# Exploring a minibinder against kynurenine formamidase

Target, kynurenine formamidase from unclassified Chloroflexota: MNFKELYDISVSLRPGLAVWPGDPSLELEKIGTISGGGVANITKILASAHTGTHMDAPVHFIDGATGIDQFSLDALVGTVYVLDFTHLDHHIGAADLDASGLPAGAERVLFKTTNSAIWDDPSEFHTDYIALAPDGAQWLVDRGIKLVGNDYLSIEQFEPSRPDTHYTLLGKKVVVVEGVDLRGIEPGEYTIFALPIKIKDADGAPARVLLGRN

Starting binder: GRYKVKIQLFEISKNGYMAKLVAKLSSDEEISDEEVAKLTEEAEKVKEEYEKEAEEKGEDVRFDLQEVKK

Predicted starting complex, target first:
């Protein structure tokens, strides 16, 4: 498999990166340093499973459901469509998806919105991000979508606060990718690699997400 | 140093992850470390007031402050 272009659509994890309200902030603790006289540099990482570019498992919202280490691998790698929603000032609904030009039989989508500009200065949590509305979530499930990604920390609308989009997607085991950075990514067809850290039974995990194009 | 500071207070529902913004404190200008400390202390007092009100109403919520210095 050869790509002429390979893009890293992951946000750098660093101290001060905004997190979902109430989630633990990223901490990087150097427990040994060569400059301090040790033989190796060693860093302890404390982070939310839902920090930066990350993926949600069904157990995130559905008690007893599958964890992040139990995804079908064929859902994580394959053809993806980056949809241009940079003109929207509202949450993505079924009507927006109908108008998007998404090919019949598509299995994976990413939403490029005005959210991506937030990554220019990601220290502040923004409440006014574009999300996927509940009818949009149902639209994706009805079309057999296996993976959906949003370009901010949640695919769920901030206000009014309710879990309907997550329930719809995770209840049908749709892979949810959050916090992708689509600055400089032209809308269109790519191959995605959405690979979460393999944390046993976890409700989510940080991921390194790549897009390839020939 | 000197910073522009924004502090957001979020109410977190009993199910953990449904949040709403209930207060915001910010500086209009860059302020000193000492002034940042005072603003942070003021934000903690606002949070305590929200906590007391929620406790009195029997609401099952918690509160989170997020501070950004630029």
């Amino acid at each position: 498999m050869n790509f002429k272009e390979l893009y890293d659509i992951s946000v750098s994890l660093r101290p001060g990166l905004a997190v979902w309200p109430g989630d633990p902030s990223l901490e990087l603790e150097k427990i040994g340093t060569i400059s301090g006289g040790g033989v190796a540099n060693i860093t302890k990482i404390l982070a939310s499973a839902h920090t930066g570019t990350h993926m949600d498992a069904p157990v995130h919202f559905i008690d007893g459901a599958t964890g992040i280490d139990q995804f079908s691998l064929d859902a994580l790698v394959g053809t993806v469509y980056v949809l241009d929603f940079t003109h929207l000032d509202h949450h993505i609904g079924a009507a927006d998806l109908d108008a998007s030009g998404l090919p019949a039989g598509a299995e994976r989508v990413l939403f490029k919105t005005t959210n991506s500009a937030i990554w220019d200065d990601p220290s502040e949590f923004h409440t006014d991000y574009i999300a996927l509305a509940p009818d949009g979530a149902q639209w994706l499930v009805d079309r057999g979508i296996k993976l959906v990604g949003n370009d901010y920390l949640s695919i769920e609308q901030f206000e009014p606060s309710r879990p309907d989009t997550h329930y719809t997607l995770l209840g049908k085991k749709v892979v949810v990718v959050e916090g992708v950075d689509l600055r400089g990514i032209e809308p269109g067809e790519y191959t995605i690699f959405a690979l979460p850290i393999k944390i046993k039974d976890a409700d989510g995990a940080p991921a390194r997400v790549l897009l390839g194009r020939n | 140093g000197r910073y522009k500071v924004k502090i957001q207070l979020f109410e977190i529902s009993k199910n953990g992850y449904m949040a709403k913004l209930v207060a915001k404190l910010s500086s209009d200008e860059e302020i000193s470390d000492e002034e940042v400390a005072k603003l942070t202390e003021e934000a903690e007092k606002v949070k305590e007031e929200y906590e007391k009100e929620a406790e009195e109403k029997g609401e099952d919520v918690r509160f989170d402050l997020q501070e950004v210095k630029k």

All structures here are computed, and every effect on binding is inferred from the modelled interfaces rather than measured.

## Round 1: Phe10 to Met, Ala19 to Val, Arg62 to Leu

On the binder's first strand, Phe10 rests against target Pro21, Phe125 and Phe158. Loop residue Ala19 meets target Phe158 and Ser161, while third-strand Arg62 grazes target Gly22. What follows from replacing all three?

Prediction: The substitutions are predicted to weaken binding greatly, leaving no reliable bound arrangement. Losing the aromatic ring may contribute, but the effects cannot be separated. The starting design remains the current lead.

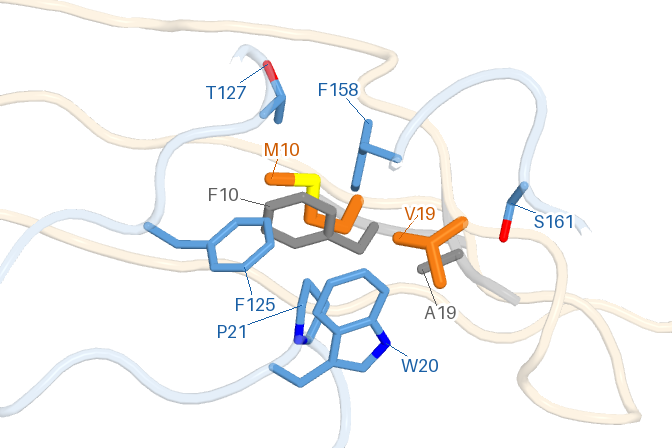
Phe10 to Met and Ala19 to Val, with old side chains gray, new ones orange, and target residues including Pro21, Phe125 and Phe158 blue. Throughout, dashed lines are the polar contacts of just the one model drawn; some don't hold up in repeat predictions, and the text doesn't count them.

## Round 2: Met18 to Ser, Ala19 to Pro, Lys70 to Arg

In the binder's loop, Met18 touches target Ser161, and Ala19 touches target Phe158 while its backbone hydrogen-bonds to Ser161. Third-strand Lys70 forms a salt bridge with target Asp121. How does binding respond?

Prediction: This set is predicted to strengthen binding and becomes the current lead. Ser18 hydrogen-bonds to target Ser161 and the Phe158 backbone, Pro19 nestles against target Trp20, Pro21 and Phe158, and Arg70 pairs with target Asp121 and Glu124. Binder Tyr17 gains contact with target Ser161, Arg162 and His166, although Gln8 loses its bond to target Phe125 and Phe10 leaves target Phe158. A better-seated loop is a plausible reason, but no single substitution can take credit.

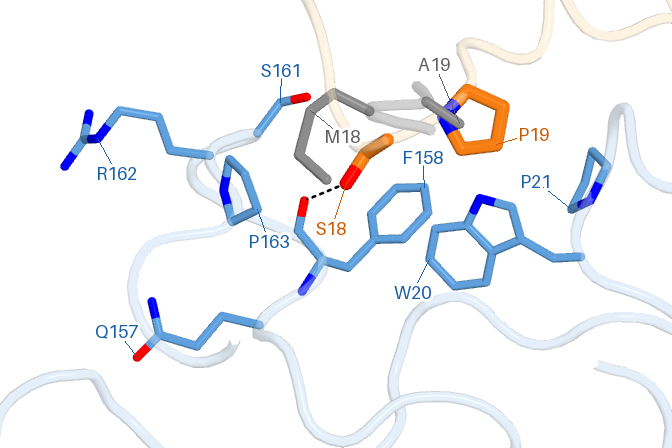
Ala19 to Pro and Met18 to Ser beside target Trp20, Pro21, Phe158 and Ser161.

## Round 3: Gln8 to Lys, Gly16 to Asn, Ser26 to Glu

First-strand Gln8 only brushes target Glu124, and loop residue Gly16 skims target Ser161. Second-strand Ser26 has no consistent partner on the target. What does changing them do?

Prediction: Together they are predicted to strengthen binding, and all are carried forward. Lys8 forms a salt bridge with target Glu124 and hydrogen-bonds to the Phe125 backbone, while Asn16 and Glu26 add no contacts. Charge pairing is the likeliest explanation, though Lys8 is not tested alone.

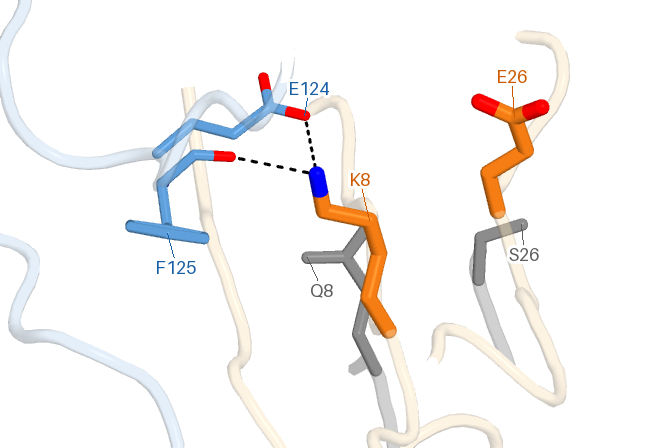
Gln8 to Lys and Ser26 to Glu, with target Glu124 and Phe125.

## Round 4: Asp64 to Glu

Third-strand Asp64 lies against target Gly22 and hydrogen-bonds to its backbone. What happens with a longer side chain of the same charge?

Prediction: Glu is predicted to weaken binding, so Asp stays. The hydrogen bond survives, but binder positions 62 and 64 lose their close fit against target Gly22, and Tyr17 loses packing with target Ser161. The extra methylene probably disturbs the spacing.

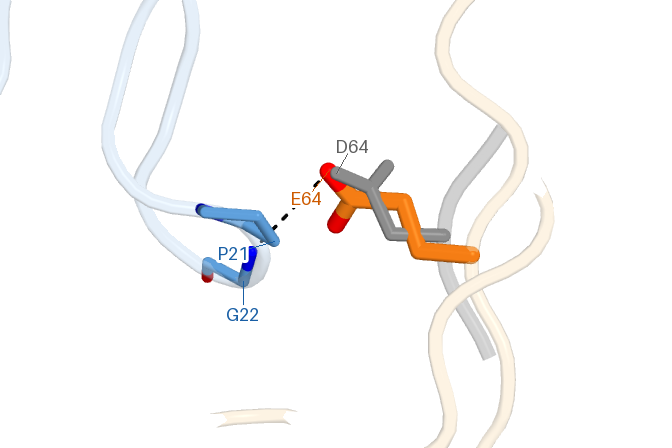
Asp64 to Glu near target Pro21 and Gly22.

## Round 5: Tyr17 to Trp

The binder's loop residue Tyr17 sits among target Trp20, Phe61, Glu156, Ser161, Arg162, Pro163 and His166. It hydrogen-bonds to target Ser154 and, through its backbone, to Ser161. How does a larger ring fare?

Prediction: The substitution is predicted to weaken binding and is dropped. Trp17 reaches target Pro160 and the Gln157 backbone but gives up Ser154, Ser161, Arg162 and His166. Binder Ser18 also loses its bond to Ser161, suggesting that the bulkier ring displaces the loop.

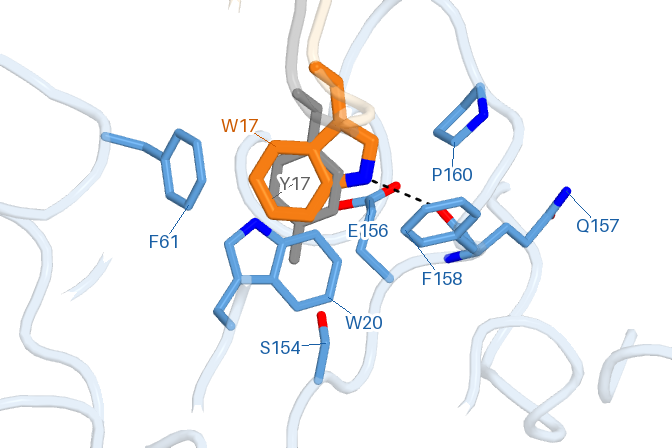
Tyr17 to Trp among target Trp20, Phe61, Ser154, Gln157 and Pro160.

## Round 6: Lys6 to Glu, Phe10 to Tyr, Gln66 to Leu

First-strand Lys6 forms a salt bridge with target Glu124, and Phe10 meets target Pro21 and Phe125. Third-strand Gln66 touches target Pro21 and hydrogen-bonds to the Val19 backbone. What is the combined effect?

Prediction: Binding is predicted to weaken sharply, with no dependable placement of the binder, so the current lead stands. Glu6 could repel target Glu124, and the Leu66 side chain cannot hydrogen-bond, but neither cause is isolated.

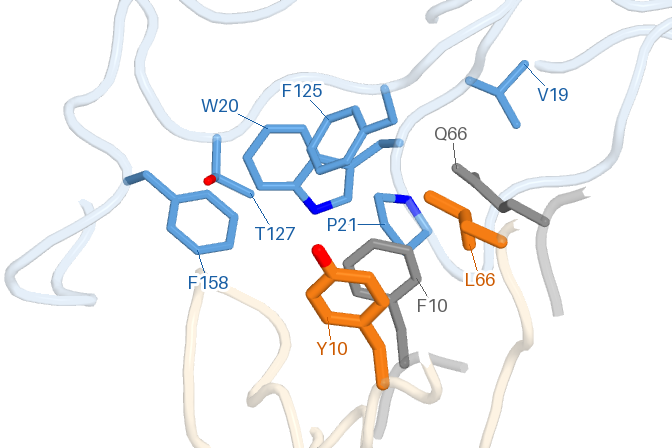
Gln66 to Leu and Phe10 to Tyr near target Val19, Pro21 and Phe125.

## Round 7: Tyr17 to Phe

Binder Tyr17 hydrogen-bonds to target Ser154 from within its pocket. What does removing its hydroxyl do?

Prediction: Binding is predicted to stay about the same, and Tyr is retained. Phe17 loses that bond but keeps most pocket contacts and the backbone bond to target Ser161. The ring's fit apparently matters more than the hydroxyl.

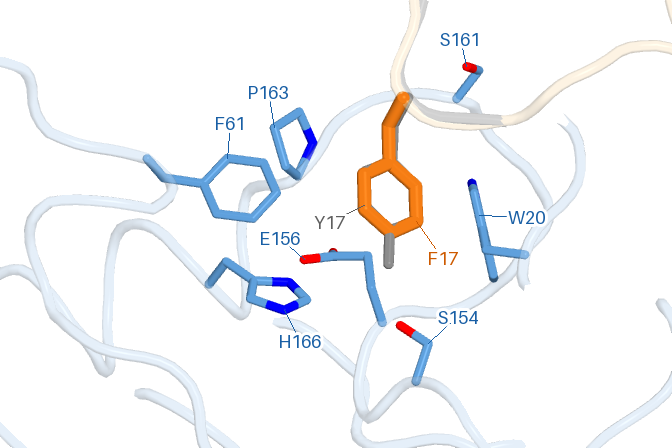
Tyr17 to Phe among target Trp20, Phe61, Ser154 and His166.

## Round 8: Pro19 to Met

The binder's Pro19 rests against target Trp20, Pro21 and Phe158. How does a flexible hydrophobic residue compare?

Prediction: Met is predicted to weaken binding greatly, so Pro stays. Met19 touches the same residues, and Phe10 regains target Phe158, but Tyr17 loses target Trp20, Ser154 and Glu156. Proline restricts the backbone and may thereby hold Tyr17 in its pocket.

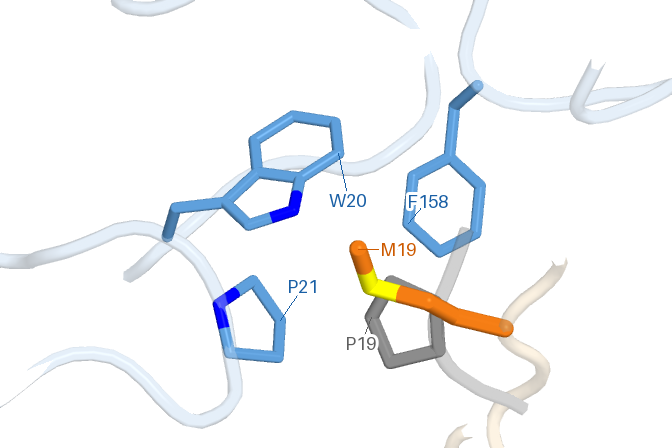
Pro19 to Met beside target Trp20, Pro21 and Phe158.

## Round 9: Gln66 to Met, Val68 to Ser, Arg70 to Lys

Along the binder's third strand, Gln66 bonds to the target's Val19 backbone, Val68 meets target Ser123 and Glu124, and Arg70 pairs with target Asp121 and Glu124. What comes of changing this strand?

Prediction: The combination is predicted to weaken binding substantially and is set aside. Met66 touches target Val19, Pro21 and Phe125 without the hydrogen bond, Ser68 keeps Val's partners, and Lys70 only grazes target Asp121. Binder Ile12 also loses target Pro21. The lost polar links may outweigh the added hydrophobic contact.

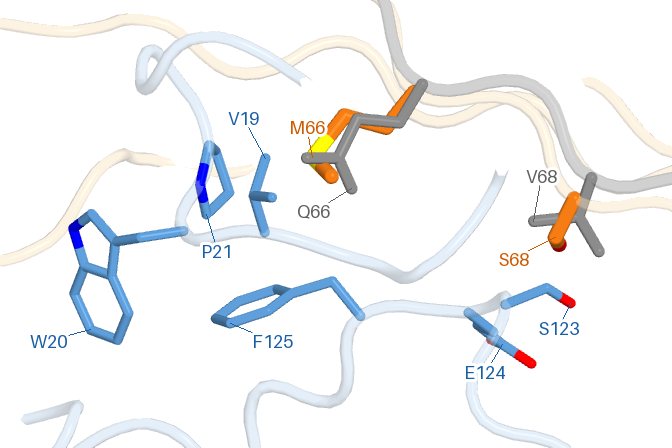
Gln66 to Met and Val68 to Ser near target Val19, Pro21, Ser123 and Glu124.

## Round 10: Lys6 to Arg, Phe10 to Gln, Ile12 to Thr

On the binder's first strand, Lys6 pairs with target Glu124, Phe10 covers target Pro21 and Phe125, and Ile12 meets target Pro21 and Gly22. How does a more polar strand perform?

Prediction: These substitutions are predicted to weaken binding severely and are not kept. No trustworthy complex emerges. Since Arg preserves the charge, reduced hydrophobic cover over target Pro21 is the more likely cause.

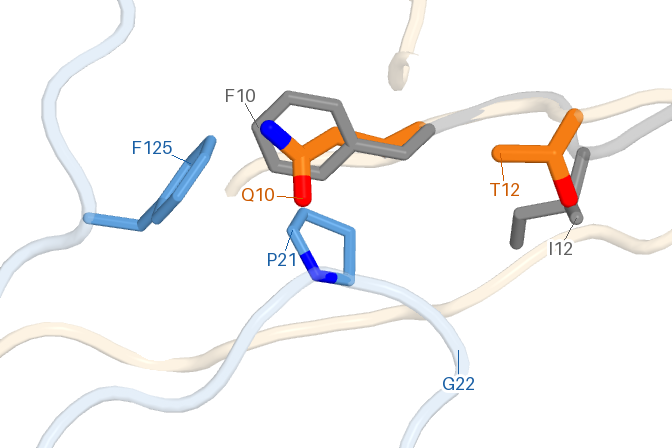
Phe10 to Gln and Ile12 to Thr, overlaid on the earlier design's pose, with target Pro21, Gly22 and Phe125.

## Round 11: Arg62 to Tyr

In the current lead, Arg62 touches target Gly22 and hydrogen-bonds to its backbone. What does an aromatic residue do here?

Prediction: Tyr is predicted to leave binding essentially unchanged, and Arg remains. Tyr62 makes only glancing contact with target Gly22, which suggests that the arginine's hydrogen bond contributes little.

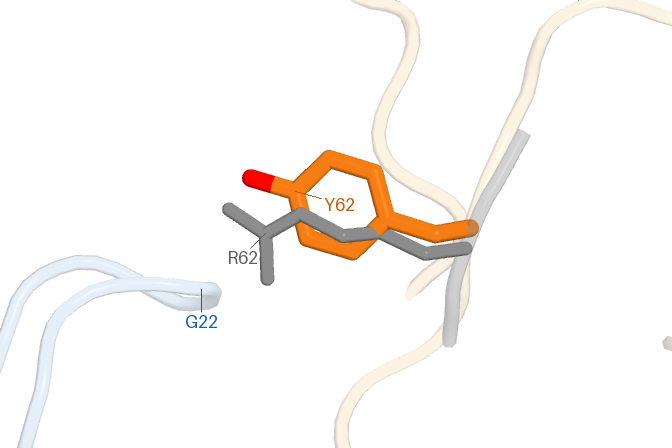
Arg62 to Tyr beside target Gly22.

## Round 12: Lys8 to Val, Ile12 to Gln, Val68 to Asn

Binder Lys8 engages target Glu124 and the Phe125 backbone, Ile12 meets target Pro21 and Gly22, and Val68 lies against target Ser123 and Glu124. What happens when polar and nonpolar character is redistributed?

Prediction: Binding is predicted to weaken greatly, and the current lead holds. The variant cannot be placed reliably. Removing a salt bridge while making nonpolar contacts polar could explain this, though each substitution's share is unknown.

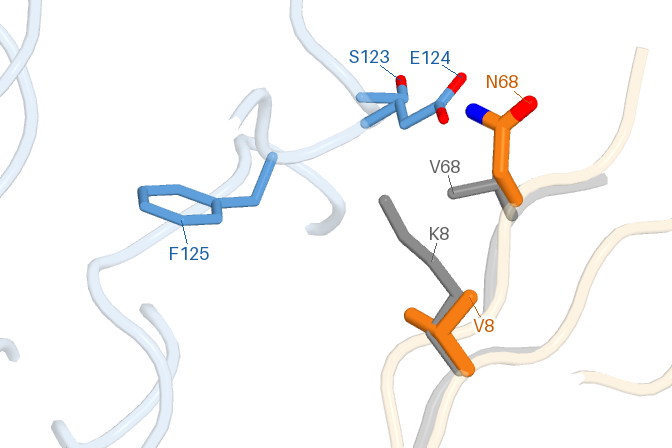
Val68 to Asn and Lys8 to Val near target Ser123, Glu124 and Phe125.

## Round 13: Asn16 to Ile, Tyr17 to Leu, Gln66 to Arg

Binder Asn16 skims target Ser161, Tyr17 occupies the pocket by target Trp20 and Phe61, and Gln66 bonds to the target's Val19 backbone. How do their replacements fare?

Prediction: The set is predicted to weaken binding sharply and is discarded. With no credible bound structure, the cause is uncertain, but Leu may fill the pocket less well than a flat, six-membered ring.

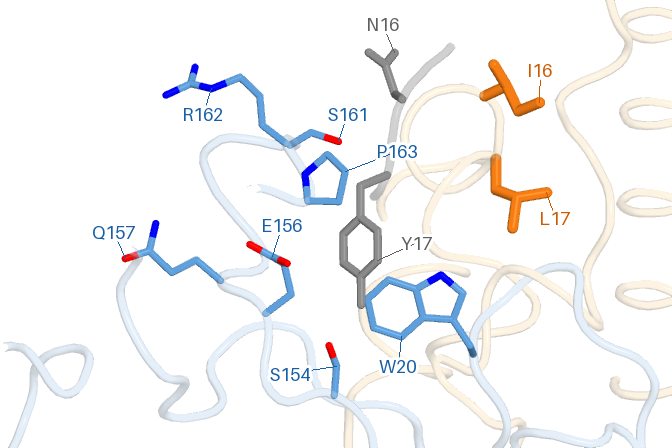
Tyr17 to Leu and Asn16 to Ile, superimposed on the earlier design's pose, with target Trp20, Ser154, Glu156 and Ser161.

## Round 14: Ser18 to Gly, Val68 to Ile, Lys69 to Arg

Binder Ser18 hydrogen-bonds to target Phe158 and Ser161, Val68 touches target Ser123 and Glu124, and neighbouring Lys69 makes no lasting target contact. What do these substitutions do?

Prediction: They are predicted to weaken binding greatly, giving no convincing complex, and none is kept. Gly removes the serine hydroxyl and may loosen the loop, although crowding by Ile68 cannot be excluded.

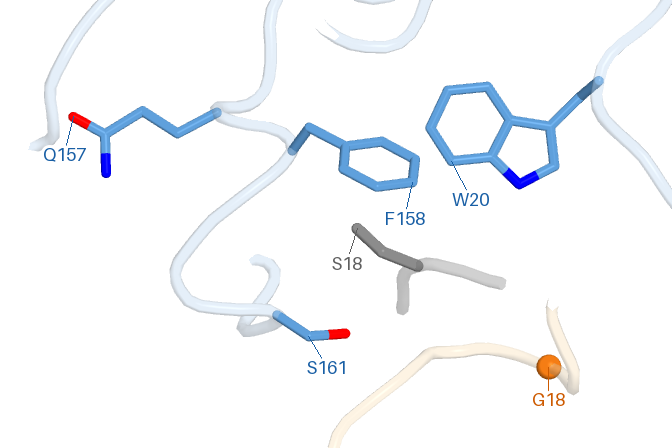
Ser18 to Gly, placed on the earlier design's pose, with target Trp20, Gln157, Phe158 and Ser161.

## Round 15: Phe10 to Trp

Binder Phe10 lies against target Pro21 and Phe125. How does a larger ring fare here?

Prediction: Trp is predicted to strengthen binding and joins the current lead. It keeps those partners and reaches target Thr127. Binder Lys8 retains its salt bridge to target Glu124 but loses its packing there and its bond to target Phe125. The broader ring probably more than repays those losses.

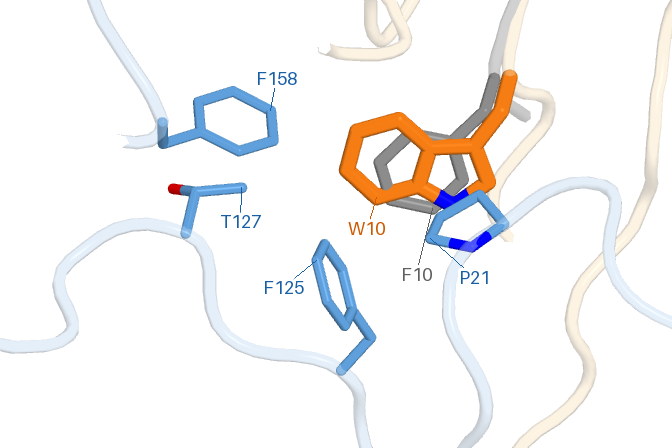
Phe10 to Trp beside target Pro21, Phe125, Thr127 and Phe158.

## Round 16: Asn16 to Asp

The binder's Asn16 only brushes target Ser161. What does a negative charge of similar shape do?

Prediction: Binding is predicted to weaken greatly, so Asn stays. Asp16 still grazes target Ser161, while Tyr17 loses contact with target Arg162. These small differences do not explain so large an effect.

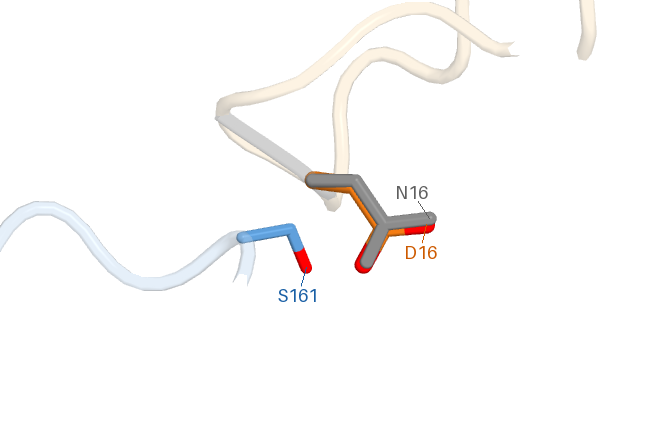
Asn16 to Asp beside target Ser161.

## Round 17: Lys6 to Tyr

Binder Lys6 lies against target Glu124 and forms a salt bridge with it. How does a neutral ring compare?

Prediction: The substitution is predicted to weaken binding, and Lys is retained. Tyr6 finds no stable partner on the target, and Ile12 loses contact with target Pro21. The missing charge pair is the likely reason.

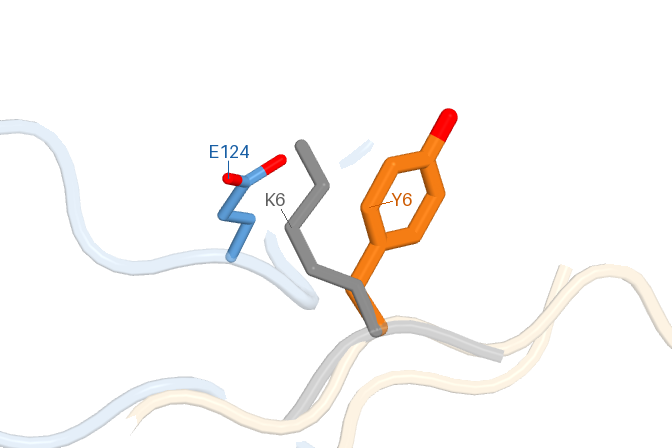
Lys6 to Tyr beside target Glu124.

## The resulting design

The best design comes from round 15 and is predicted to bind far more strongly than the start, with a confidently modelled interface. It carries Gln8 to Lys, Phe10 to Trp, Gly16 to Asn, Met18 to Ser, Ala19 to Pro, Ser26 to Glu and Lys70 to Arg.

Final binder: GRYKVKIKLWEISKNNYSPKLVAKLESDEEISDEEVAKLTEEAEKVKEEYEKEAEEKGEDVRFDLQEVKR

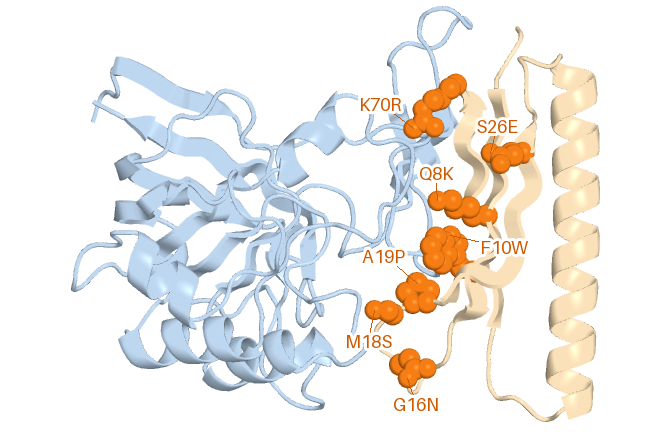
The whole final complex, with the target pale blue, the binder pale orange and side chains that differ from the start as orange spheres.

## What this target wants from a binder

The predictions favor a binder loop that seats Tyr or Phe at position 17 among target Trp20, Phe61, Pro163 and His166. Rigid Pro19 appears to hold that ring in place, probably helped by the hydrogen bonds of Ser18.

On the binder's strands, they favor a broad aromatic, Trp10, over target Pro21, Phe125 and Thr127, and a short Asp64 against target Gly22. Positive residues at binder positions 6, 8 and 70 complement the acidic patch of target Asp121 and Glu124, though only Lys6 is tested alone. Nonpolar Ile12 and Val68 and hydrogen-bonding Gln66 also look worth keeping, on the evidence of combined substitutions. Position 62 tolerates Arg or Tyr.

The predictions argue against Trp at binder position 17, Met at 19, Glu at 64, Tyr at 6 and Asp at 16. They also disfavor combinations that turn the binder's hydrophobic contacts with target Pro21 polar.